Side-chain swaps in a minibinder against a bacterial DnaD domain-containing protein

The target is a bacterial DnaD domain-containing protein, with the sequence: MDERYLRFPRWLEASGLPEKINREIDPQGWLIFRRLVEEDLAQNLFPDWVDYASLDWPNTCGISKENGDRIFHRLGDLGLLEIRDLGETGEFFQYKIAAPLPIPRSPEEVAEGLNESNLPTNPQLWRYWEETKGETKYQKILRLYEKTCGLKMSSRIIEDLVELAEQHPTHHLEKAFAAAREEGVTALGWIRKYLKRVRKDERVQKDWGRPEGLELPEGYSIPGGEGSDREG

The starting binder is: SRLENVKRVFKEFLERFQDKAKSQAKRLEALLKEILDDDDDDDDDDDDKKYSKSLLKAFQDRQKNRFKKMQKRFQKYFKKEEKKER

The predicted pose of the binder on its target:
Amino acid sequence: MDERYLRFPRWLEASGLPEKINREIDPQGWLIFRRLVEEDLAQNLFPDWVDYASLDWPNTCGISKENGDRIFHRLGDLGLLEIRDLGETGEFFQYKIAAPLPIPRSPEEVAEGLNESNLPTNPQLWRYWEETKGETKYQKILRLYEKTCGLKMSSRIIEDLVELAEQHPTHHLEKAFAAAREEGVTALGWIRKYLKRVRKDERVQKDWGRPEGLELPEGYSIPGGEGSDREG
Amino acid sequence: SRLENVKRVFKEFLERFQDKAKSQAKRLEALLKEILDDDDDDDDDDDDKKYSKSLLKAFQDRQKNRFKKMQKRFQKYFKKEEKKER
Repeated sequence: MDERYLRFPRWLEASGLPEKINREIDPQGWLIFRRLVEEDLAQNLFPDWVDYASLDWPNTCGISKENGDRIFHRLGDLGLLEIRDLGETGEFFQYKIAAPLPIPRSPEEVAEGLNESNLPTNPQLWRYWEETKGETKYQKILRLYEKTCGLKMSSRIIEDLVELAEQHPTHHLEKAFAAAREEGVTALGWIRKYLKRVRKDERVQKDWGRPEGLELPEGYSIPGGEGSDREG
Repeated sequence: SRLENVKRVFKEFLERFQDKAKSQAKRLEALLKEILDDDDDDDDDDDDKKYSKSLLKAFQDRQKNRFKKMQKRFQKYFKKEEKKER
């Protein structure tokens, strides 16, 4: 049973990228790209180059070496990969999944890929993930807005979101957008007002001496059969 | 020859694979030590230390297995390529 493999990010499947790759390169292009992402997750707990040998295409994807190599280099041509051919052999490569399309790894996903215990509750591992995941704070606030308020973003809305990202820590932004979703509100003015309230409450809480970042973010799954397919 | 160049680059590729696995393991070990040092030093530390050693060992064992599998596949490849040149 392969319960120790790292999870593939679902938002990437919903992004339209699979359809674009399959249309522009090859009907098997997404299969190849998905496998490259899984290999990155298998080799790297922390971001680094991925070591890859082209003899593995038949073994991992059931395609010929020739076709696998062609699709691999076309992914590079599209800017989805940075590729190095070691010694110009055509056999041994290194690649990176190119920014700004980083593959996020939550601390939970890292811990599950290593073993079966409760390491995901460690706040230091979560903080490290936040620092290394490659998604910028600006990209995150744009995703929070899309999830809460919709896909239409004027240039004025984008400017407002950038300003909010600069003025408020990420966990306050997550809390504010989650509250807006719960209330069914789509107005950015409501979110600004909420953020002022959260900041005031944080100043009161500092009188208690409570350190920040000791707990995992919401979305940590309870171990068990009923909740195993939930997303955080 | 082309085959000799591929064999040479394969040796460099394997060394890089091992060096990366060691670097990843050292970064994990350092992170786990930082996490354990910030706690209040109660009885919970013994369970956390055993768990941390288990995670590090699991990662190292997985990389060792992947390394051995890769060596075997390329040994087969080189035998095939040597036959073609004869």

Every structure and every effect on binding described here is computed rather than measured.

The first step, Q24Y/L31V, makes the design less likely to bind, by the model. In the starting binder's first helix, Q24 hydrogen-bonds to the backbone of target L45 and F46, while L31 rests against target F46, L125 and Y128. The variant cannot be placed reliably. Tyrosine lacks glutamine's amide and valine has less reach than leucine, so either swap could be responsible.

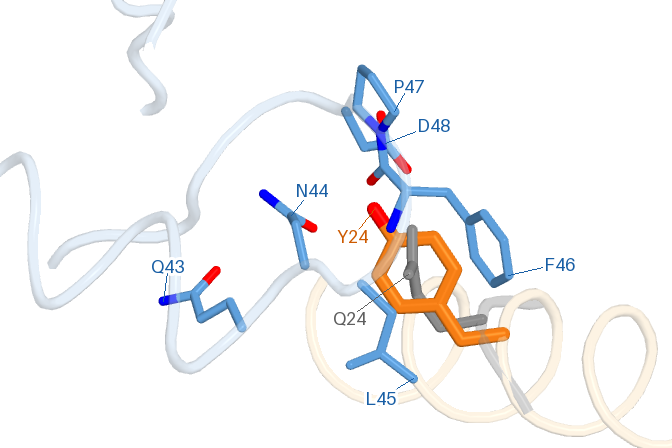
Q24Y beside the target loop from Q43 to D48, with the old side chain gray, the new one orange and target residues blue, as in all close-ups. In every panel, a dashed line is a polar contact in that particular model; the text goes by what most predictions agree on, which may be fewer bonds.

F17N/A58M leaves predicted stability about the same. Binder F17 only grazes target Q43 and D51, and its asparagine replacement hydrogen-bonds to D51. On the second helix, A58 brushes target L114, while methionine finds no lasting partner. The new hydrogen bond brings no net gain, and the starting design remains the incumbent, the best so far and the basis for the next step.

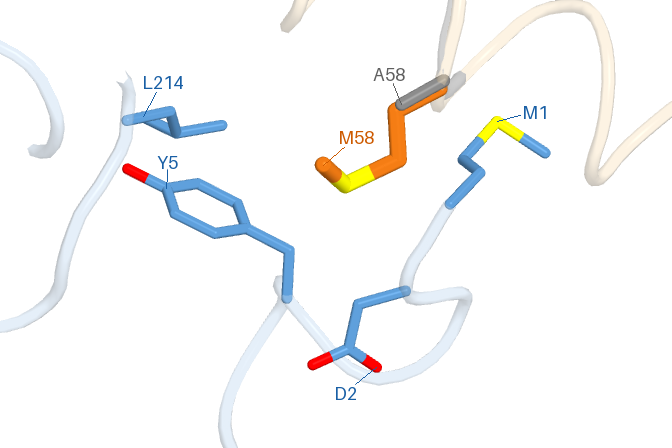
A58M with target M1, D2, Y5 and L214.

With L28I/S54A, the model finds binding less likely. Binder L28 lies against target L45 and F46, whereas S54 makes only glancing contact with target N115. The variant has no dependable predicted placement. Isoleucine branches closer to the backbone and may fit this hydrophobic patch poorly, though its effect cannot be separated from that of S54A.

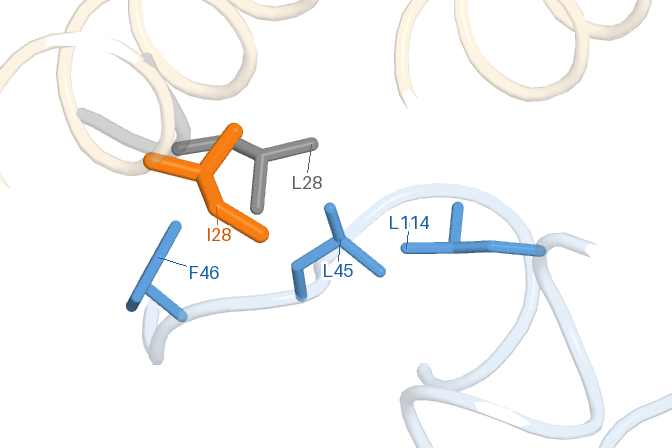
L28I overlaid on the earlier complex, near target L45, F46 and L114.

K20L/Q24F is predicted to destabilize the complex severely. Binder K20 hydrogen-bonds to target Q43, N44 and the backbone of W49, and lies against D48; Q24 bonds to the backbone of the same loop. Neither leucine nor phenylalanine has a side chain able to donate these bonds, and the model cannot settle on an arrangement. The loop probably needs polar partners, although the cost of each swap is unknown.

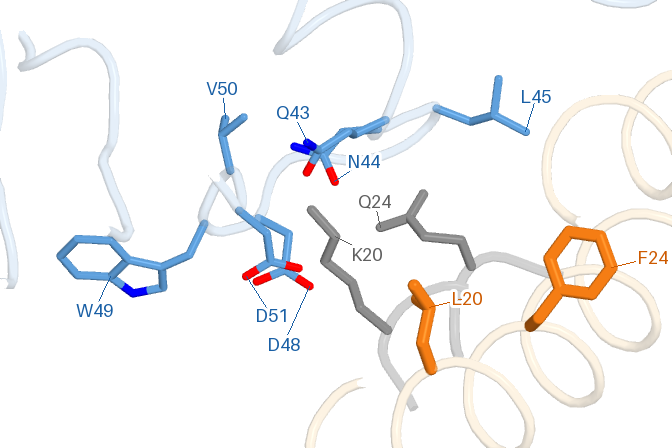
K20L/Q24F overlaid on the earlier complex, with target Q43, N44, L45 and D48 to D51.

V9N is predicted to stabilize the complex. Valine at this first-helix position sits against target L86, G87, T89 and F92. Asparagine keeps the F92 contact and hydrogen-bonds to T89, while binder F13 loses touch with target L86. A small polar group appears to serve this loop better than hydrocarbon alone, and the variant becomes the incumbent.

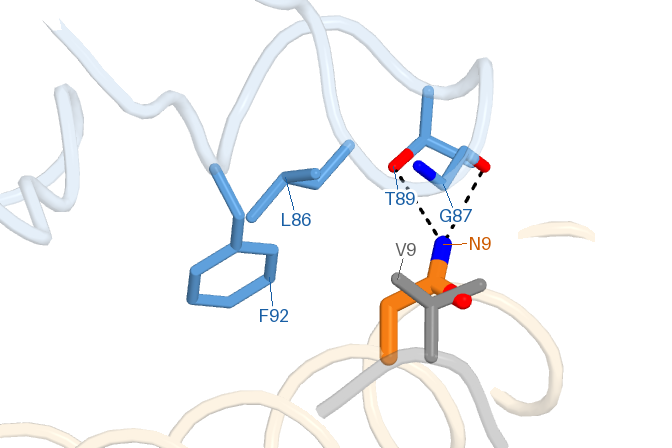
V9N among target L86, G87, T89 and F92.

By the model, F59L lowers the likelihood of binding. From the second helix, binder F59 presses against target L45, which leucine scarcely reaches. Both side chains are hydrophobic, so the loss probably reflects size or shape. F59 stays.

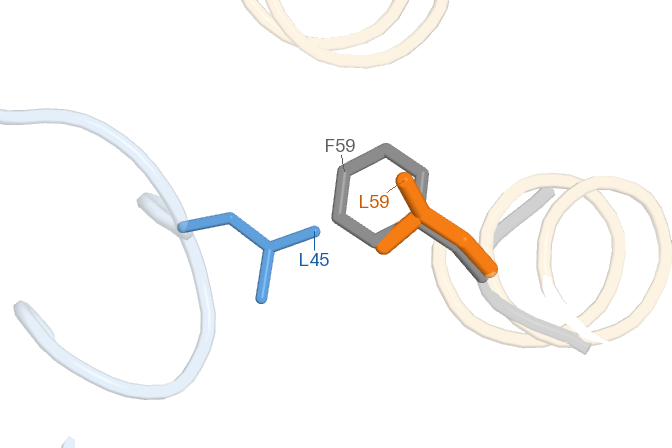
F59L next to target L45.

F17A/F59M has no appreciable effect on predicted stability. Methionine preserves the contact with target L45, consistent with a need for reach rather than an aromatic ring. As the binder shifts, A17 settles against target D51, which phenylalanine only grazed. Binder R16 loses its salt bridge to D51 and binder R66 gains contact with target Q43. These changes may offset each other, and the incumbent stands.

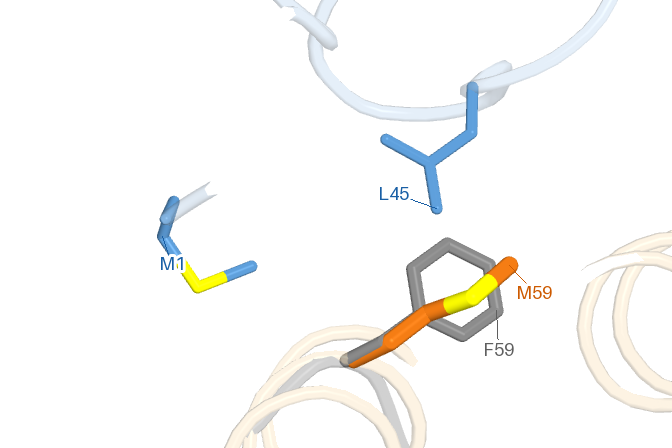
F59M with target M1 and L45.

The next step, N9W/L55Y, is predicted to destabilize the complex. Tryptophan covers target L86, G87, T89 and F92 but gives up the hydrogen bond to T89. Binder L55 has no stable partner, whereas tyrosine meets target Y5, and the binder moves. The added packing does not pay off, perhaps because of the lost bond or the bulk of either ring.

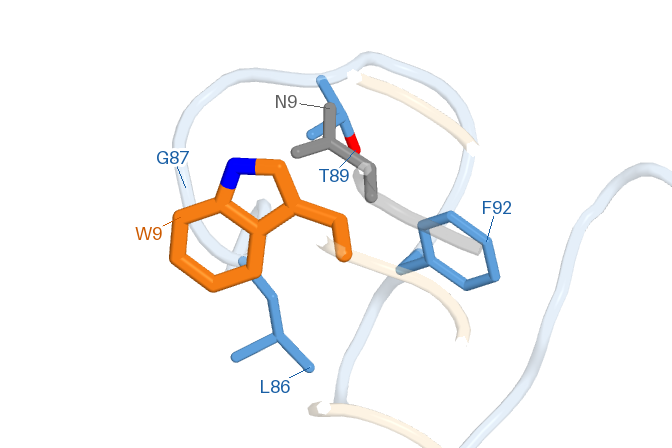
N9W against target L86, G87, T89 and F92.

L31F/K50A yields a design that is more likely to bind, by the model. Phenylalanine keeps leucine's contact with target F46 but leaves L125 and Y128. Binder position 50 has no persistent contact before or after. The binder repositions, and its D48 forms a salt bridge with target R203. Aromatic packing may help, as may removing a positive charge close to that acidic residue, but neither is tested alone. Both swaps are carried forward.

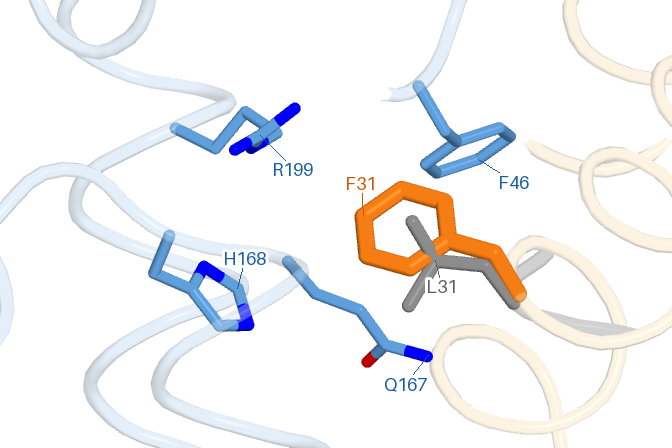
L31F with target F46, Q167, H168 and R199.

N9D/R16H is predicted to stabilize the complex further. Aspartate retains the T89 hydrogen bond and F92 contact, touches G87 and bonds to the backbone of target E88 and T89. A carboxylate is well suited to accepting hydrogen bonds from a loop's backbone NH groups. At binder position 16, histidine replaces arginine's salt bridge to target D51 with hydrogen bonds to D51 and Q94. The binder shifts, bringing its F13, F17 and K20 against target L86, Q43 and W49, respectively, and breaking the bridge to R203. The pair enters the incumbent, with the credit undivided.

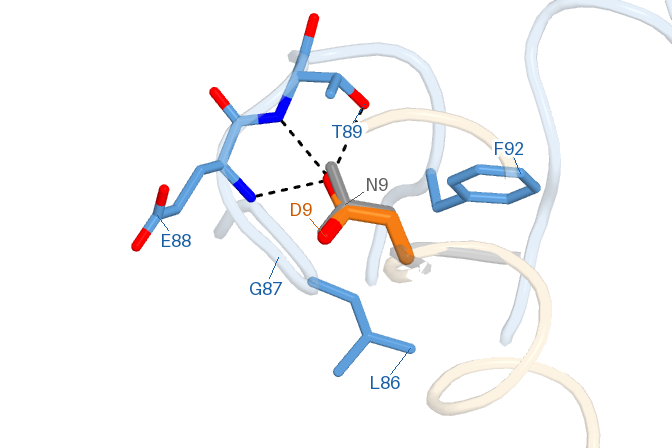
N9D with the target loop from L86 to T89, and F92.

Binding becomes less likely, by the model, with D9K/Y51A. Lysine still touches target F92 but loses all of aspartate's hydrogen bonds to the loop. Binder Y51 only skims target L119, and alanine has no regular contact. The binder moves, and its R8 loses a salt bridge to target E88. D9K is the likelier cause, since lysine's charged amine cannot accept hydrogen bonds.

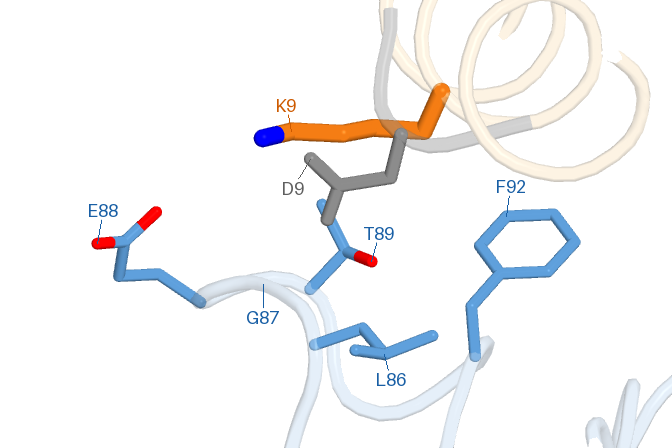
D9K beside target L86 to T89 and F92.

R8N neither stabilizes nor destabilizes the predicted complex to any notable degree. Asparagine forfeits the salt bridge to target E88 and gains nothing lasting, while a shift costs binder R27 its hydrogen bond to the backbone of target P47. Both interactions seem dispensable, and the incumbent keeps R8.

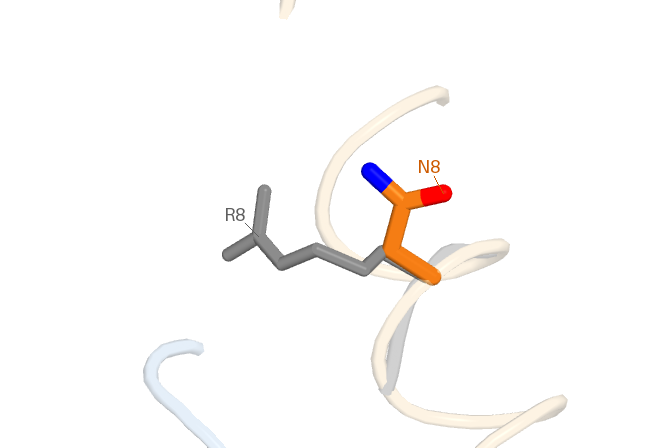
R8N, with no target residue near enough to be drawn.

The model rates R27K about as likely to bind as the incumbent. The binder moves, and lysine lies against target F46 as arginine does, but without the bond to the P47 backbone. A long side chain beside the ring may be enough here. The swap is not retained.

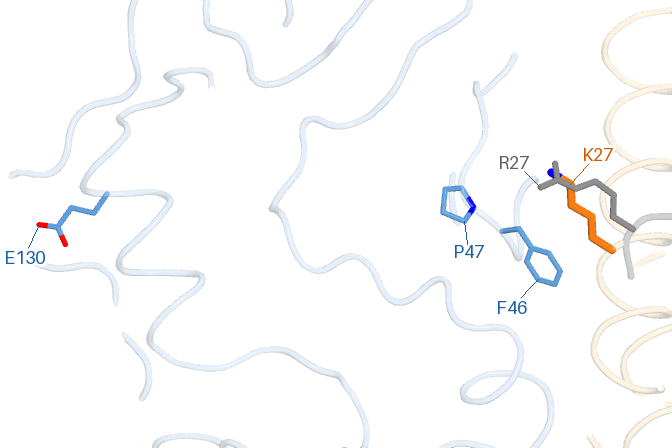
R27K with target F46, P47 and E130.

R8N/F13R makes the design far less likely to bind, by the model. Binder F13 nestles among target D51, Y52, L86 and F92; arginine keeps contact only with L86 and F92, and N8 again has no partner. As the binder shifts, its R2 loses bonds to target T89 and E91, and its V6 leaves F92. Because R8N alone is neutral, F13R probably does the damage, putting a flexible, charged chain where a hydrophobic ring fitted.

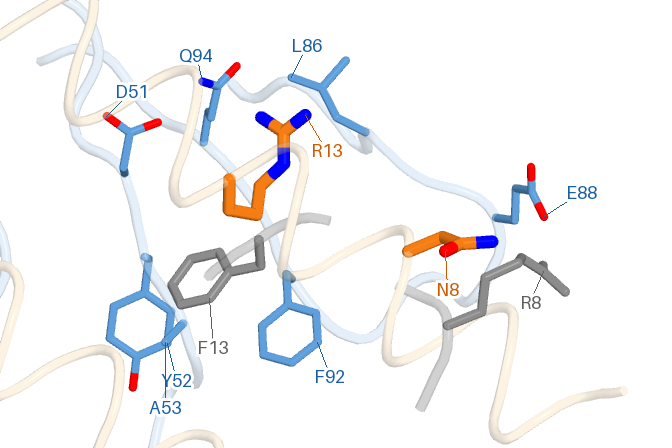
R8N/F13R with target D51, Y52, A53, L86, E88, F92 and Q94.

Predicted stability hardly changes with L28F/D42E. Phenylalanine meets target L45 and F46 just as leucine does, and neither acid at binder position 42 holds a contact. The binder shifts, and its R27 again loses the bond to target P47. The patch seems to accept a larger side chain without rewarding it, so the incumbent is unchanged.

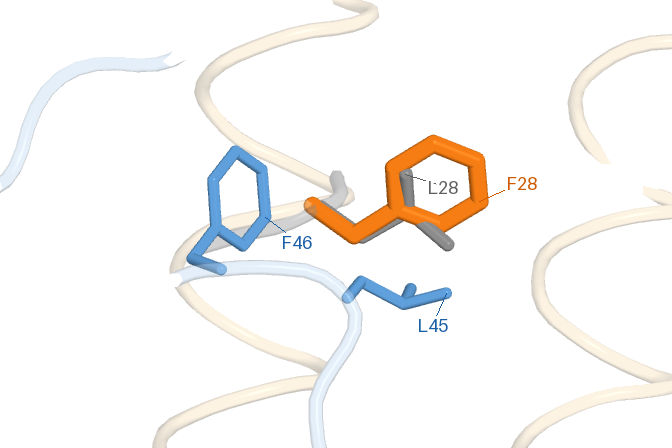
L28F against target L45 and F46.

For D9N/F13T, the prediction is a strongly destabilized complex. Asparagine now touches only target G87, without aspartate's hydrogen bonds, and threonine reaches only L86. Binder R2 and V6 lose the same contacts as with F13R. The displaced binder's second helix gains contacts, R62 with target A42 and Y77 with target E91, but these do not compensate. Since asparagine served at position 9 earlier, losing the F13 ring is the likelier main cause, though both swaps may contribute.

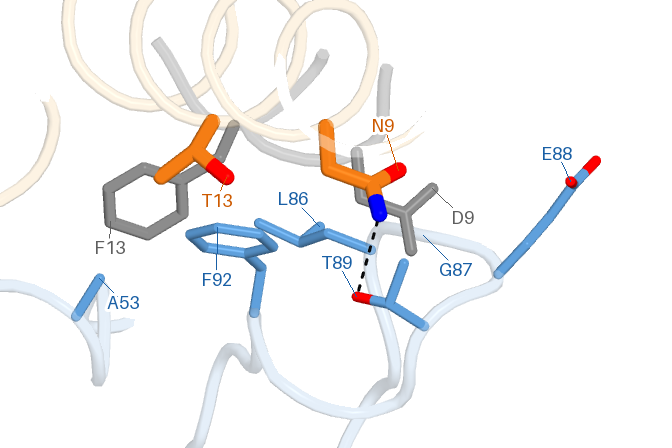
D9N/F13T with target A53, L86 to T89 and F92.

R62K/R66M is predicted to stabilize the complex. On the second helix, R62 only brushes target L41, A42 and L45; lysine rests on A42, although close to the like charge of target R7. R66 forms a salt bridge with target E39 but also lies near target R35. Methionine gives up both attraction and repulsion and settles on A42. In the shifted complex, binder F17 and K20 gain contact with target D51 and N44, while binder R8, K20 and R73 lose target E88, W49 and N59, respectively. Nonpolar packing and reduced repulsion may explain the gain, which belongs to the pair. Both swaps are kept.

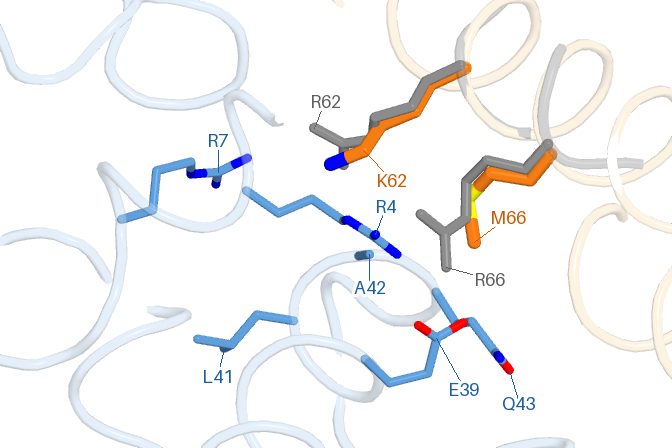
R62K/R66M with target R4, R7, E39, L41, A42 and Q43.

This incumbent is the best design overall. It carries V9D (by way of asparagine), R16H, L31F, K50A, R62K and R66M, has a confidently predicted interface, and is far more likely to bind than the starting design, by the model.

Its sequence is: SRLENVKRDFKEFLEHFQDKAKSQAKRLEAFLKEILDDDDDDDDDDDDKAYSKSLLKAFQDKQKNMFKKMQKRFQKYFKKEEKKER

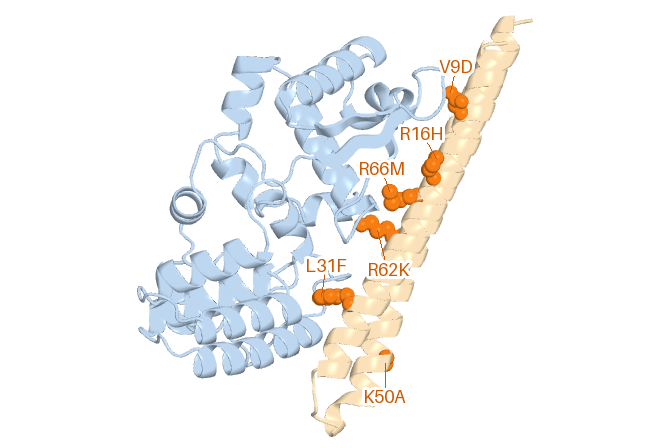
The final complex, with the target pale blue, the binder pale orange and side chains that differ from the start as orange spheres.

Against this target, the predictions favor a first helix that combines hydrophobic packing with well-placed hydrogen bonds. Binder F13 appears central, lying on target D51, Y52 and F92, with binder V6, F10 and F74 also gathered around F92. Position 9 favors a small hydrogen-bond acceptor for the target loop at T89, with aspartate and H16 the best combination seen. Binder K20 and Q24 supply polar groups to the target loop from Q43 to W49. Target L45 and F46 call for hydrophobic partners: leucine or phenylalanine at binder position 28, phenylalanine at 31, and phenylalanine or perhaps methionine at 59. Near target A42, the binder's K62/M66 pair is preferred to two arginines.

Binder positions 8, 17 and 27 look more tolerant. The predictions argue against arginine or threonine at 13, lysine or tryptophan at 9, hydrophobic replacements at 20 and 24, isoleucine at 28, valine at 31 and leucine at 59, although only the last of these was tested as a lone swap.